# Shaping a minibinder against RecX

The target is the regulatory protein RecX from Oscillospiraceae, possibly a single domain of it: MRITDLSRTKRGRYAVSVEGQYLFSLHEEVFYTARLAVGMDLSVEELEALRRESDYKTAKERALRLLSARGYTAHQLKEKLSRYADEGASQAAVDRMEELGLVNDGDYAFCCARDLYNLKHYSPRRIEQELQRRGIPQDICREAAAQFDEEETQSQLEGVIRRKYLRYLGEEKGWNKTVGALSRLGYSYDQIKSAIRRVMEEEEAD

The starting binder has 79 residues: MEIREILEELEELAEEAAEVFEGGDSRPVRNLRRRFRRLAILLLRSGASDEELDEVIEAFRRNFSRRRRYYQRRRRRRR

Modelled complex:
């Protein structure tokens, strides 16, 4: 297939026409690196390779711009890239960011889980759900939530009850209000009931 | 900032990552990740090839992940 026209369409891109018809535009770096010229013969495979390389370079540049502002999960980054490149180019750019360590769902999940636990007092169950909502694979979510074992979780729940809910537990409606609030943090009814009993026993021993 | 200087900063950051293992605070870990991200982006923009970057960045990634796993295993053993 013979290139019949090469023209700049906008800053940083070149339109490529083959056999008298517009085919696609290329990122300028791909255009220059390929040393394209009018009258060159390229196969369908060669032309498609240039298009794919251009889409990848566009997705990569956008990924770097996004990552300079904040961190992303692989899923979040791919969703953001879908507006600028096809599925293959977007996935390839995300894969490259993972190779470079600029995207790491494991490290994101680990840090995010600790923040949710320490600052929001979420249970490991609620932490796992929140990480899944952010597009992190389930096995990674479970591993991140598992850093908080049953004893540590019980101790935190008892601490939250003692600091925030103890004064309400003497009131008839206070029980339901407390259970509701703690359930929203992801604790099961059995966990909440057990923690309340232990806190109340401690207060009686004083 | 020159490629050589950026590579030196990345190597120093990788050594810091090996030392940030202690404690349960995610803030030092997040700070290191942010600094790594910015330096790696600077390298890519400065024209360093992906291959020139790979050993330093991969070593940083491996050390960071290994330290996180060790911390997780150690907490489980104490139970």
């Amino acid at each position: 297939m013979r290139i019949t026209d090469l023209s700049r369409t906008k800053r940083g891109r070149y339109a490529v026409s083959v056999e008298g018809q517009y085919l696609f535009s290329l990122h300028e770096e791909v255009f220059y690196t390929a040393r394209l010229a009018v009258g060159m013969d390229l196969s369908v495979e060669e032309l498609e390779a240039l298009r794919r390389e251009s889409d990848y370079k566009t997705a990569k540049e956008r990924a770097l711009r996004l990552l300079s502002a904040r961190g992303y999960t692989a899923h979040q980054l791919k969703e953001k890239l879908s507006r600028y490149a096809d599925e293959g180019a977007s996935q390839a750019a995300v894969d490259r960011m993972e190779e470079l360590g600029l995207v790491n769902d494991g490290d994101y999940a680990f840090c995010c889980a600790r923040d949710l636990y320490n600052l929001k007092h979420y249970s490991p169950r609620r932490i796992e759900q929140e990480l899944q909502r952010r597009g992190i694979p389930q096995d990674i979510c479970r591993e991140a939530a598992a850093q908080f074992d049953e004893e540590e979780t019980q101790s935190q729940l008892e601490g939250v009850i003692r600091r925030k809910y103890l004064r309400y537990l003497g009131e008839e409606k206070g029980w339901n209000k407390t259970v509701g609030a703690l359930s929203r943090l992801g604790y099961s009814y059995d966990q909440i009931k057990s923690a309340i009993r232990r806190v109340m026993e401690e207060e009686e021993a004083d | 900032m020159e490629i050589r200087e950026i590579l030196e900063e990345l190597e120093e950051l990788a050594e810091e990552a090996a030392e940030v293992f202690e404690g349960g605070d995610s803030r030092p870990v997040r700070n290191l990740r942010r600094r790594f991200r910015r330096l790696a982006i600077l390298l890519l923009r400065s024209g360093a090839s992906d291959e020139e970057l790979d050993e330093v960045i991969e070593a940083f990634r491996r050390n960071f992940s290994r330290r996180r796993r060790y911390y997780q295993r150690r907490r489980r053993r104490r139970r």

The site is mostly helical. Target Leu64, Leu67, Leu100 and Leu102 form a nonpolar patch, with Arg96 at its edge, and the surface continues through Asp107, Phe110, Cys111, Arg114 and Asp115 to acidic Glu152. The binder lays its second and third helices along it.

Nothing here is measured in a lab: every structure is computed, and every effect is called from a predicted interface. Each round mutates the parent sequence, the best design so far.

## Helix 2 and its neighbours

Round 1. What does p.Arg37His/p.Arg75Gly do?

Prediction: affinity falls sharply, and no reliable pose emerges. In the parent sequence, binder Arg37 on helix 2 hydrogen-bonds to the backbone of target Leu67 and rests against Leu67, Arg70 and Leu102. Binder Arg75 on helix 3 pairs with target Glu152. Histidine probably lacks the reach, and glycine has no side chain to offer.

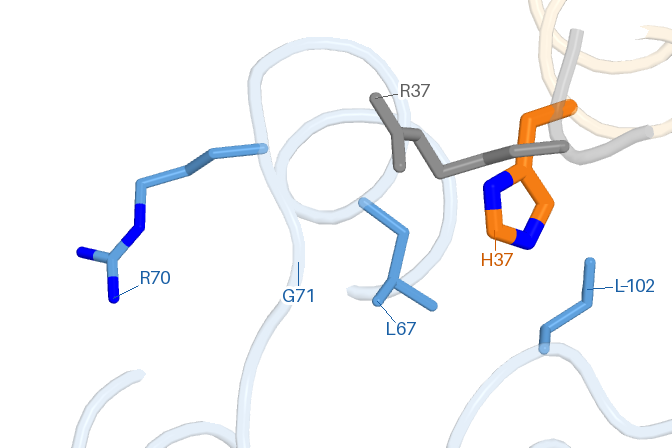
The p.Arg37His site near target Leu67, Arg70 and Leu102, with the old side chain gray, the new one orange and target residues blue. In every panel, a dashed line is a polar contact in that particular model; only those that persist from model to model count as bonds in the text.

Round 2. What about p.Arg37Met/p.Tyr71Gln?

Prediction: the pair is expected to reduce affinity, and the binder's placement is uncertain. Methionine keeps much of arginine's length but cannot donate its hydrogen bond. Glutamine removes the helix 3 ring that lies on target Phe110. Either loss could be responsible.

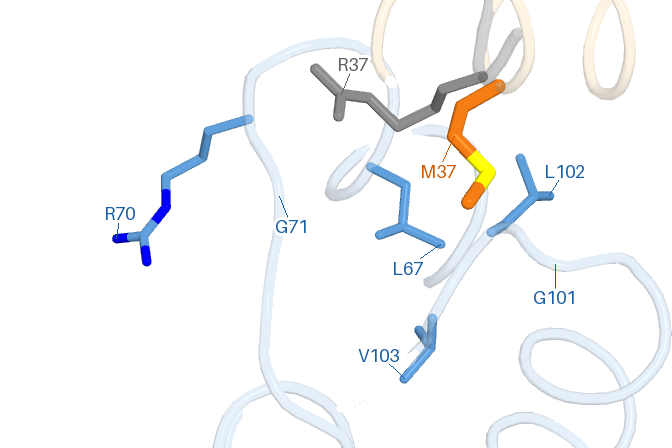
The p.Arg37Met variant, overlaid on the earlier pose, near target Leu67, Arg70 and Leu102.

Round 3. How does p.Gly24Glu/p.Arg30Ser fare?

Prediction: affinity falls, with no dependable pose. Binder Gly24, in a loop, makes a backbone hydrogen bond to target Arg114, and binder Arg30 on helix 2 forms a salt bridge with target Asp115. Serine cannot replace that bridge, and glutamate may restrict the loop.

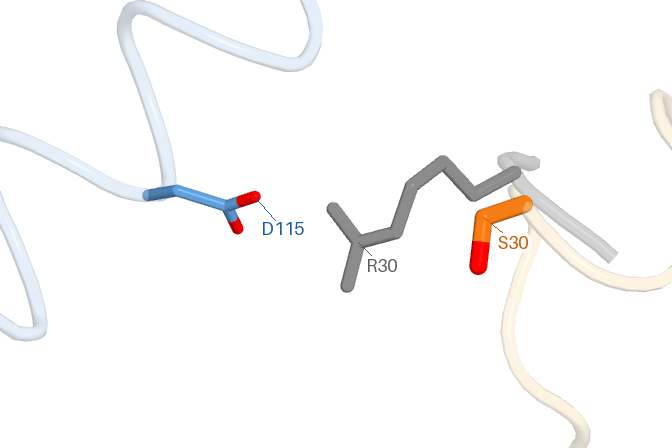
The p.Arg30Ser variant, overlaid on the earlier pose, beside target Asp115.

Round 4. What follows from p.Ile41Lys/p.Asp50Glu?

Prediction: affinity drops steeply, and the complex cannot be modelled with confidence. Binder Ile41 on helix 2 sits against target Leu67, Ser68 and Leu102, where burying a charge is likely costly. Binder Asp50 on helix 3 pairs with target Lys60 and Arg96, and glutamate preserves its charge, so lysine is the likelier culprit.

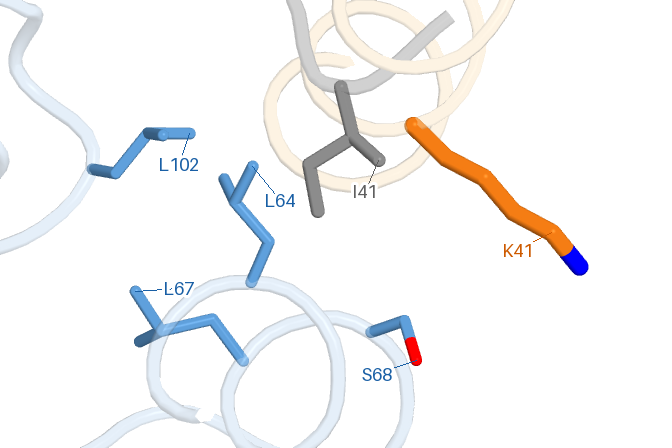
The p.Ile41Lys variant, overlaid on the earlier pose, among target Leu64, Leu67, Ser68 and Leu102.

## The edges of the site

Round 5. Where does p.Arg45Gln/p.Arg79Leu leave the binder?

Prediction: affinity is essentially unchanged. Binder Arg45 on helix 2 only grazes target Leu64 and Arg65, while terminal Arg79 forms salt bridges with target Asp149 and Glu151. Neither replacement holds a contact, and the binder shifts. Those terminal bridges seem dispensable, perhaps because exposed charges are well served by water.

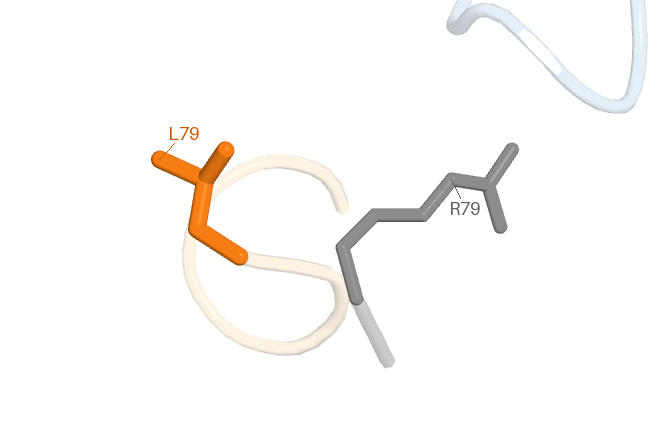
The p.Arg79Leu site, with the old binder overlaid on the new pose and no target residue close enough to draw.

Round 6. What is the effect of p.Asp50Glu/p.Glu58Lys?

Prediction: this pair is expected to enhance affinity greatly. Binder Glu50 keeps the salt bridges to target Lys60 and Arg96, and its longer side chain now touches Leu100. Position 58, also on helix 3, makes no lasting contact before or after, though lysine may suit the acidic residues nearby on the target. Elsewhere, binder Arg37 gains target Gly71, Ile57 gains Gly101, and Arg67 takes over the Asp107 bridge from Arg68. The credit cannot be divided, and both mutations enter the parent sequence.

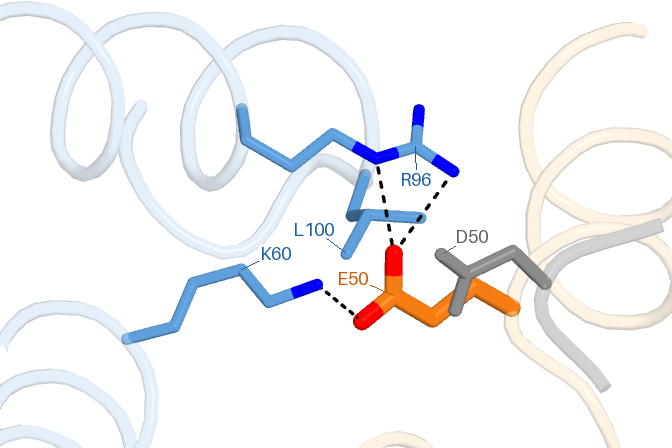
The p.Asp50Glu site with target Lys60, Arg96 and Leu100.

Round 7. How about p.Glu16Gln/p.Leu42Glu?

Prediction: affinity falls. Neither binder position, on helices 1 and 2, holds on to the target in either form, so direct contacts do not explain this. Binder Arg30, Arg37 and Ile57 each lose some packing, possibly because the binder's own helices are disturbed.

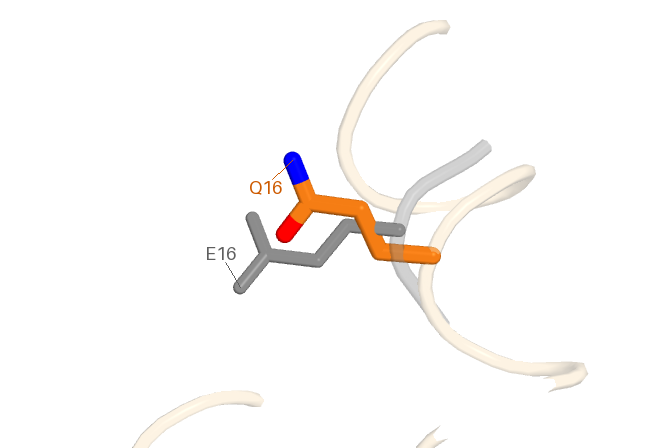
The p.Glu16Gln site, with no target residue close enough to draw.

## Along the leucine patch and the end of helix 3

Round 8. What happens with p.Ile41Val/p.Arg75Lys?

Prediction: affinity falls a long way. Binder Val41 touches target Leu64 and Ser68 but gives up isoleucine's contacts with Leu67 and Leu102, and binder Phe36, Arg37 and Leu53 also lose packing. Lys75 bridges to target Glu152 and bonds to the Gln147 backbone, both of which Arg75 only brushes in this parent sequence. An underfilled leucine patch is the more plausible cause.

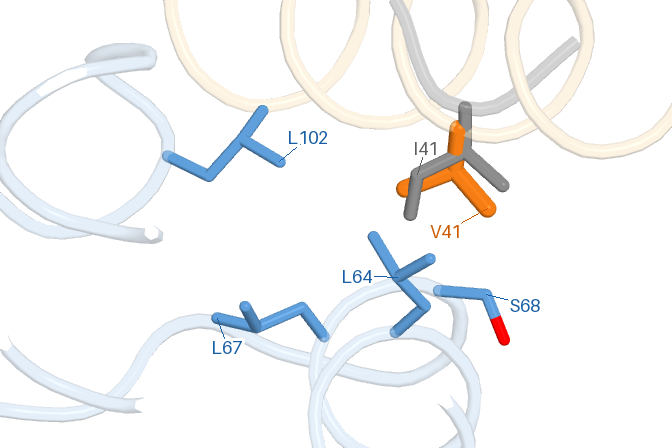
The p.Ile41Val site with target Leu64, Leu67, Ser68 and Leu102.

Round 9. And p.Glu50Phe/p.Arg67Lys?

Prediction: a large loss of affinity, without a trustworthy pose. Phenylalanine cannot keep binder Glu50's bridges to target Lys60 and Arg96. On the same helix, lysine retains binder Arg67's charge but may reach target Asp107 less well.

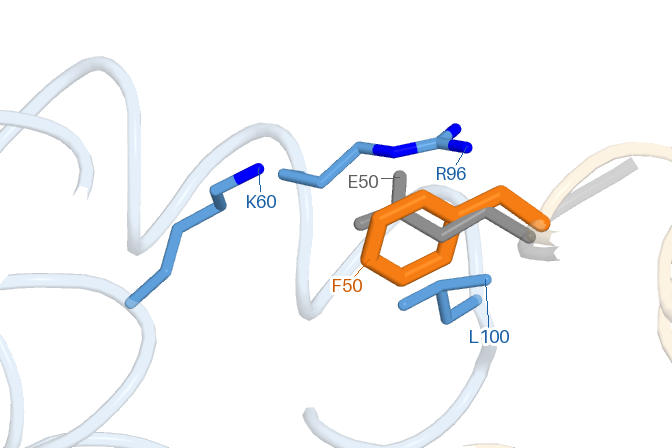
The p.Glu50Phe site with target Lys60, Arg96 and Leu100.

Round 10. What comes of p.Arg45Ile/p.Arg75His?

Prediction: affinity is greatly reduced. Binder Ile45 loses arginine's faint contact with target Arg65 and Ser68. His75 rests on target Gln147 but, being mostly neutral, offers Glu152 little. Binder Arg37, Glu50 and Ile57 lose the packing gained in round 6, which hints at a wider loosening.

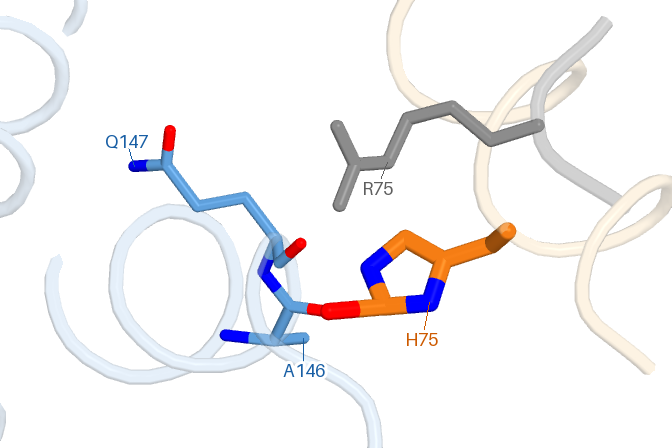
The p.Arg75His site near target Ala146 and Gln147, with the old binder overlaid on the new pose.

Round 11. How does p.Arg45Phe/p.Arg79Gln compare?

Prediction: affinity again falls steeply. Binder Phe45 finds no stable partner, and Gln79 trades a glancing contact with target Glu152 for packing on Asp149. Binder Arg67 loses its bridge to target Asp107. Both positions changed harmlessly in round 5, so a nonpolar side chain at 45 may be unfavorable, though the local contacts explain little.

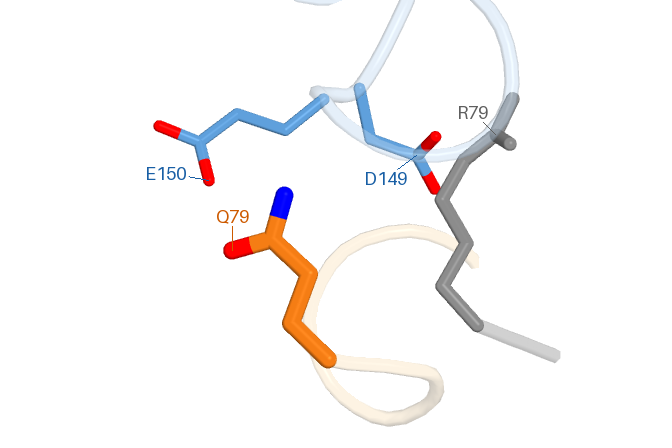
The p.Arg79Gln site near target Asp149 and Glu150, with the old binder overlaid on the new pose.

Round 12. What does p.Ile41Val/p.Leu44Ala bring?

Prediction: the pair is expected to reduce affinity severely, and no convincing pose remains. Binder Ile41 covers target Leu67 and Leu102, while Leu44, a helical turn away, lightly touches Leu64. Shrinking both probably leaves too little nonpolar surface facing the patch.

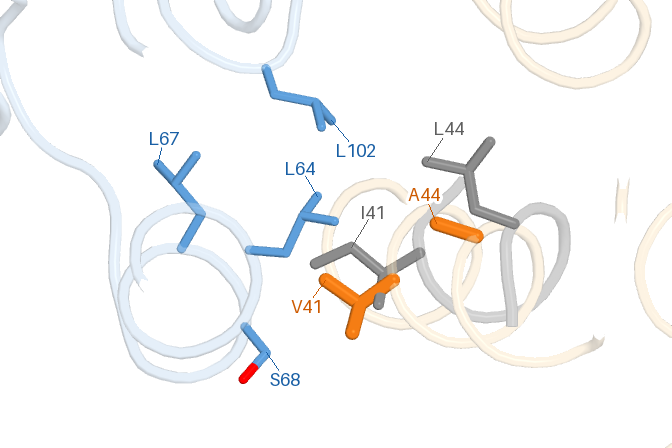
The p.Ile41Val/p.Leu44Ala sites with target Leu64, Leu67, Ser68 and Leu102.

## The first loop and the face of helix 2

Round 13. What should we expect from p.Phe21Tyr/p.Arg30Glu?

Prediction: affinity drops sharply. Binder Phe21, in the loop, skims target Asp107, and tyrosine makes no lasting contact. Binder Arg30 lies on target Cys111 and pairs with Asp115, whereas Glu30 hardly reaches Cys111 and loses the bridge. Placing one acid near another is likely unfavorable.

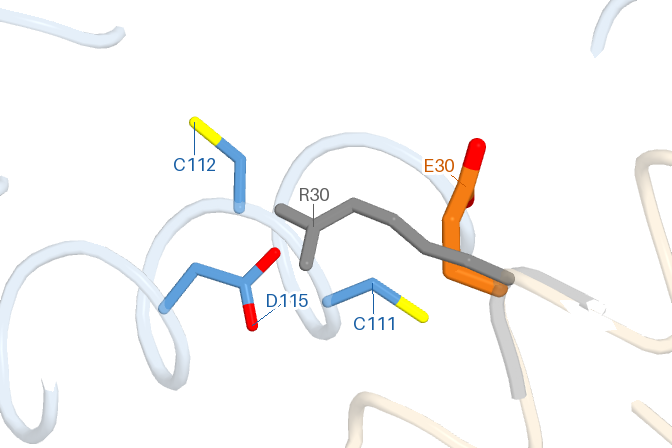
The p.Arg30Glu site with target Cys111, Cys112 and Asp115.

Round 14. And with p.Phe21Trp/p.Arg30Leu?

Prediction: here too affinity falls greatly. Binder Trp21 finds no partner. Leu30 packs against target Phe110 and Cys111 but cannot pair with Asp115. The binder moves, and its Gly24 and Ser26 lose hydrogen bonds to target Arg114 and Asp115. Nonpolar contact seems a poor substitute for this polar network.

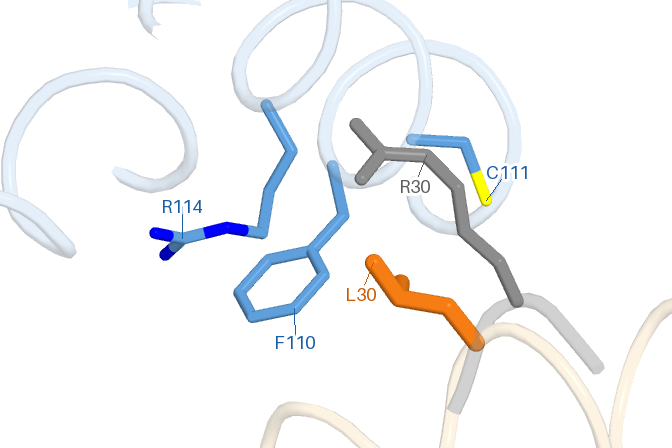
The p.Arg30Leu site near target Phe110, Cys111 and Arg114, with the old binder overlaid on the new pose.

Round 15. What is the result of p.Arg33Lys/p.Ile41Val?

Prediction: a large fall in affinity. Binder Lys33 on helix 2 keeps arginine's packing on target Asp107 and adds a salt bridge. Val41 once more lets go of target Leu67 and Leu102, and as the pose moves, binder Gly24, Val29 and Phe36 lose contacts. Valine is common to three large losses, which implicates it, although it is never tested alone.

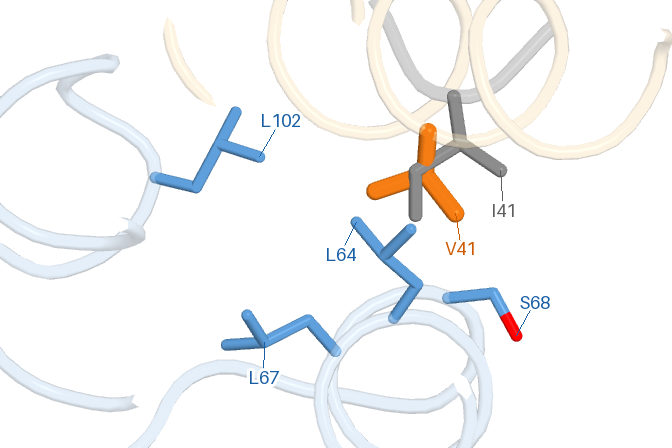
The p.Ile41Val site with target Leu64, Leu67, Ser68 and Leu102.

Round 16. How does p.Arg30Glu/p.Leu53Ile turn out?

Prediction: affinity falls. Binder Glu30 again forfeits the bridge to target Asp115, and on helix 3, Ile53 loses leucine's contact with target Leu100. The binder shifts, parting its Ile41 from target Leu102. Every replacement of Arg30 accompanies a loss, suggesting that its positive charge matters.

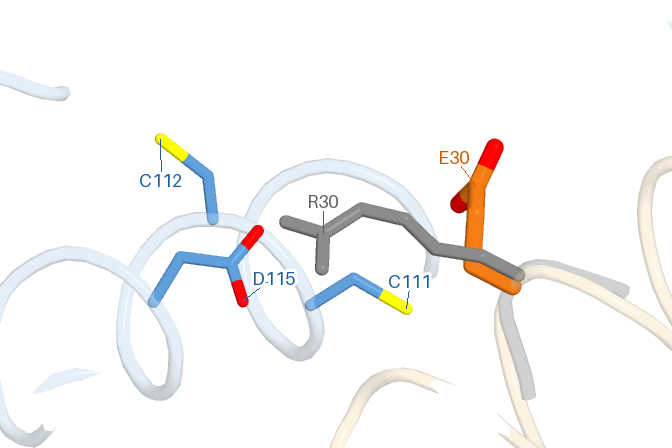
The p.Arg30Glu site with target Cys111, Cys112 and Asp115.

Round 17. What about p.Phe21Ile/p.Arg37Pro?

Prediction: affinity is far lower, and the binder has no reliable placement. Phe21 contributes little direct contact, but binder Arg37 bonds to the target Leu67 backbone and packs against Leu67, Arg70, Gly71 and Leu102. Proline lacks that reach and probably distorts helix 2.

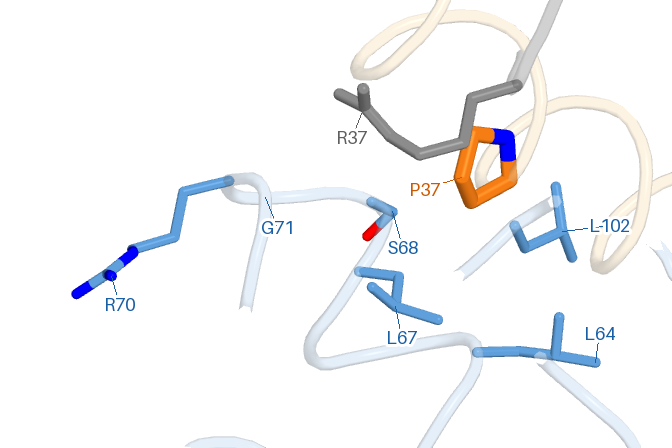
The p.Arg37Pro site with target Leu67, Arg70, Gly71 and Leu102.

## The face of helix 3

Round 18. What does p.Arg61Ser/p.Arg75Lys do?

Prediction: affinity rises. Binder Arg61 bonds to the backbone of target Glu98 and Glu99 and packs on Glu99, while the small Ser61 bonds to the Leu100 backbone instead. Lys75 turns a faint contact with target Glu152 into a salt bridge. The binder resettles: its Phe21 engages target Phe110 and Arg114, and its Gly24 switches from Arg114 to Asn118, though Arg30 and Arg37 lose some packing. Serine may allow a closer fit, but neither mutation is isolated. Both are kept.

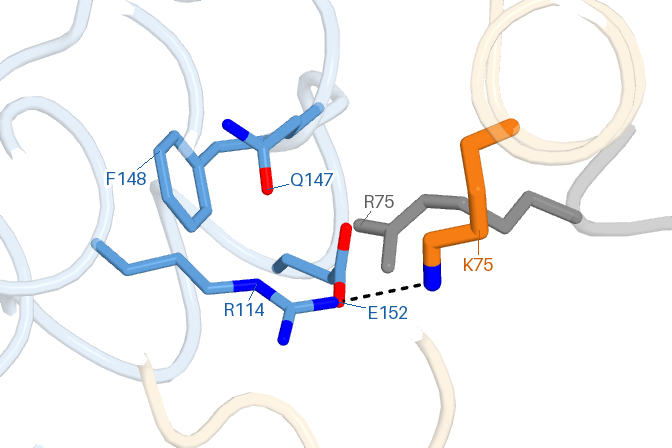
The p.Arg75Lys site with target Arg114, Gln147, Phe148 and Glu152.

## The whole interface

The best design carries p.Asp50Glu/p.Glu58Lys/p.Arg61Ser/p.Arg75Lys, with a confidently modelled interface and predicted affinity far above the start: MEIREILEELEELAEEAAEVFEGGDSRPVRNLRRRFRRLAILLLRSGASEEELDEVIKAFSRNFSRRRRYYQRRKRRRR

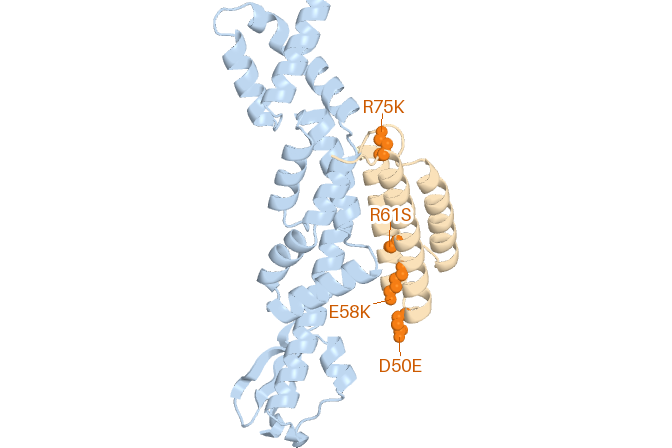
The final complex, with the target pale blue, the binder pale orange and the side chains that differ from the start as orange spheres.

What does this target want? Since the mutations come in pairs, each lesson is an inference.

At the leucine patch, the predictions favor a full-sized nonpolar side chain at binder 41, supported by Phe36 and Ile57. They also favor Arg37, which combines packing with a hydrogen bond to the target's backbone.

Opposite the target's acids, they favor positive charge: binder Arg30 for Asp115, Arg33 and Arg68 for Asp107, Lys58 for Glu99 and Lys75 for Glu152. Near target Arg96 they favor an acid. Binder Asp54 fills that role in the final model, where Glu50 no longer makes a steady contact. Binder Phe21 and Tyr71 supply rings for target Phe110, and a small hydrogen-bonding residue suits position 61.

The predictions argue against shrinking or charging binder position 41, replacing Arg30 or Arg37, and putting a bulky nonpolar residue at 45 or 50.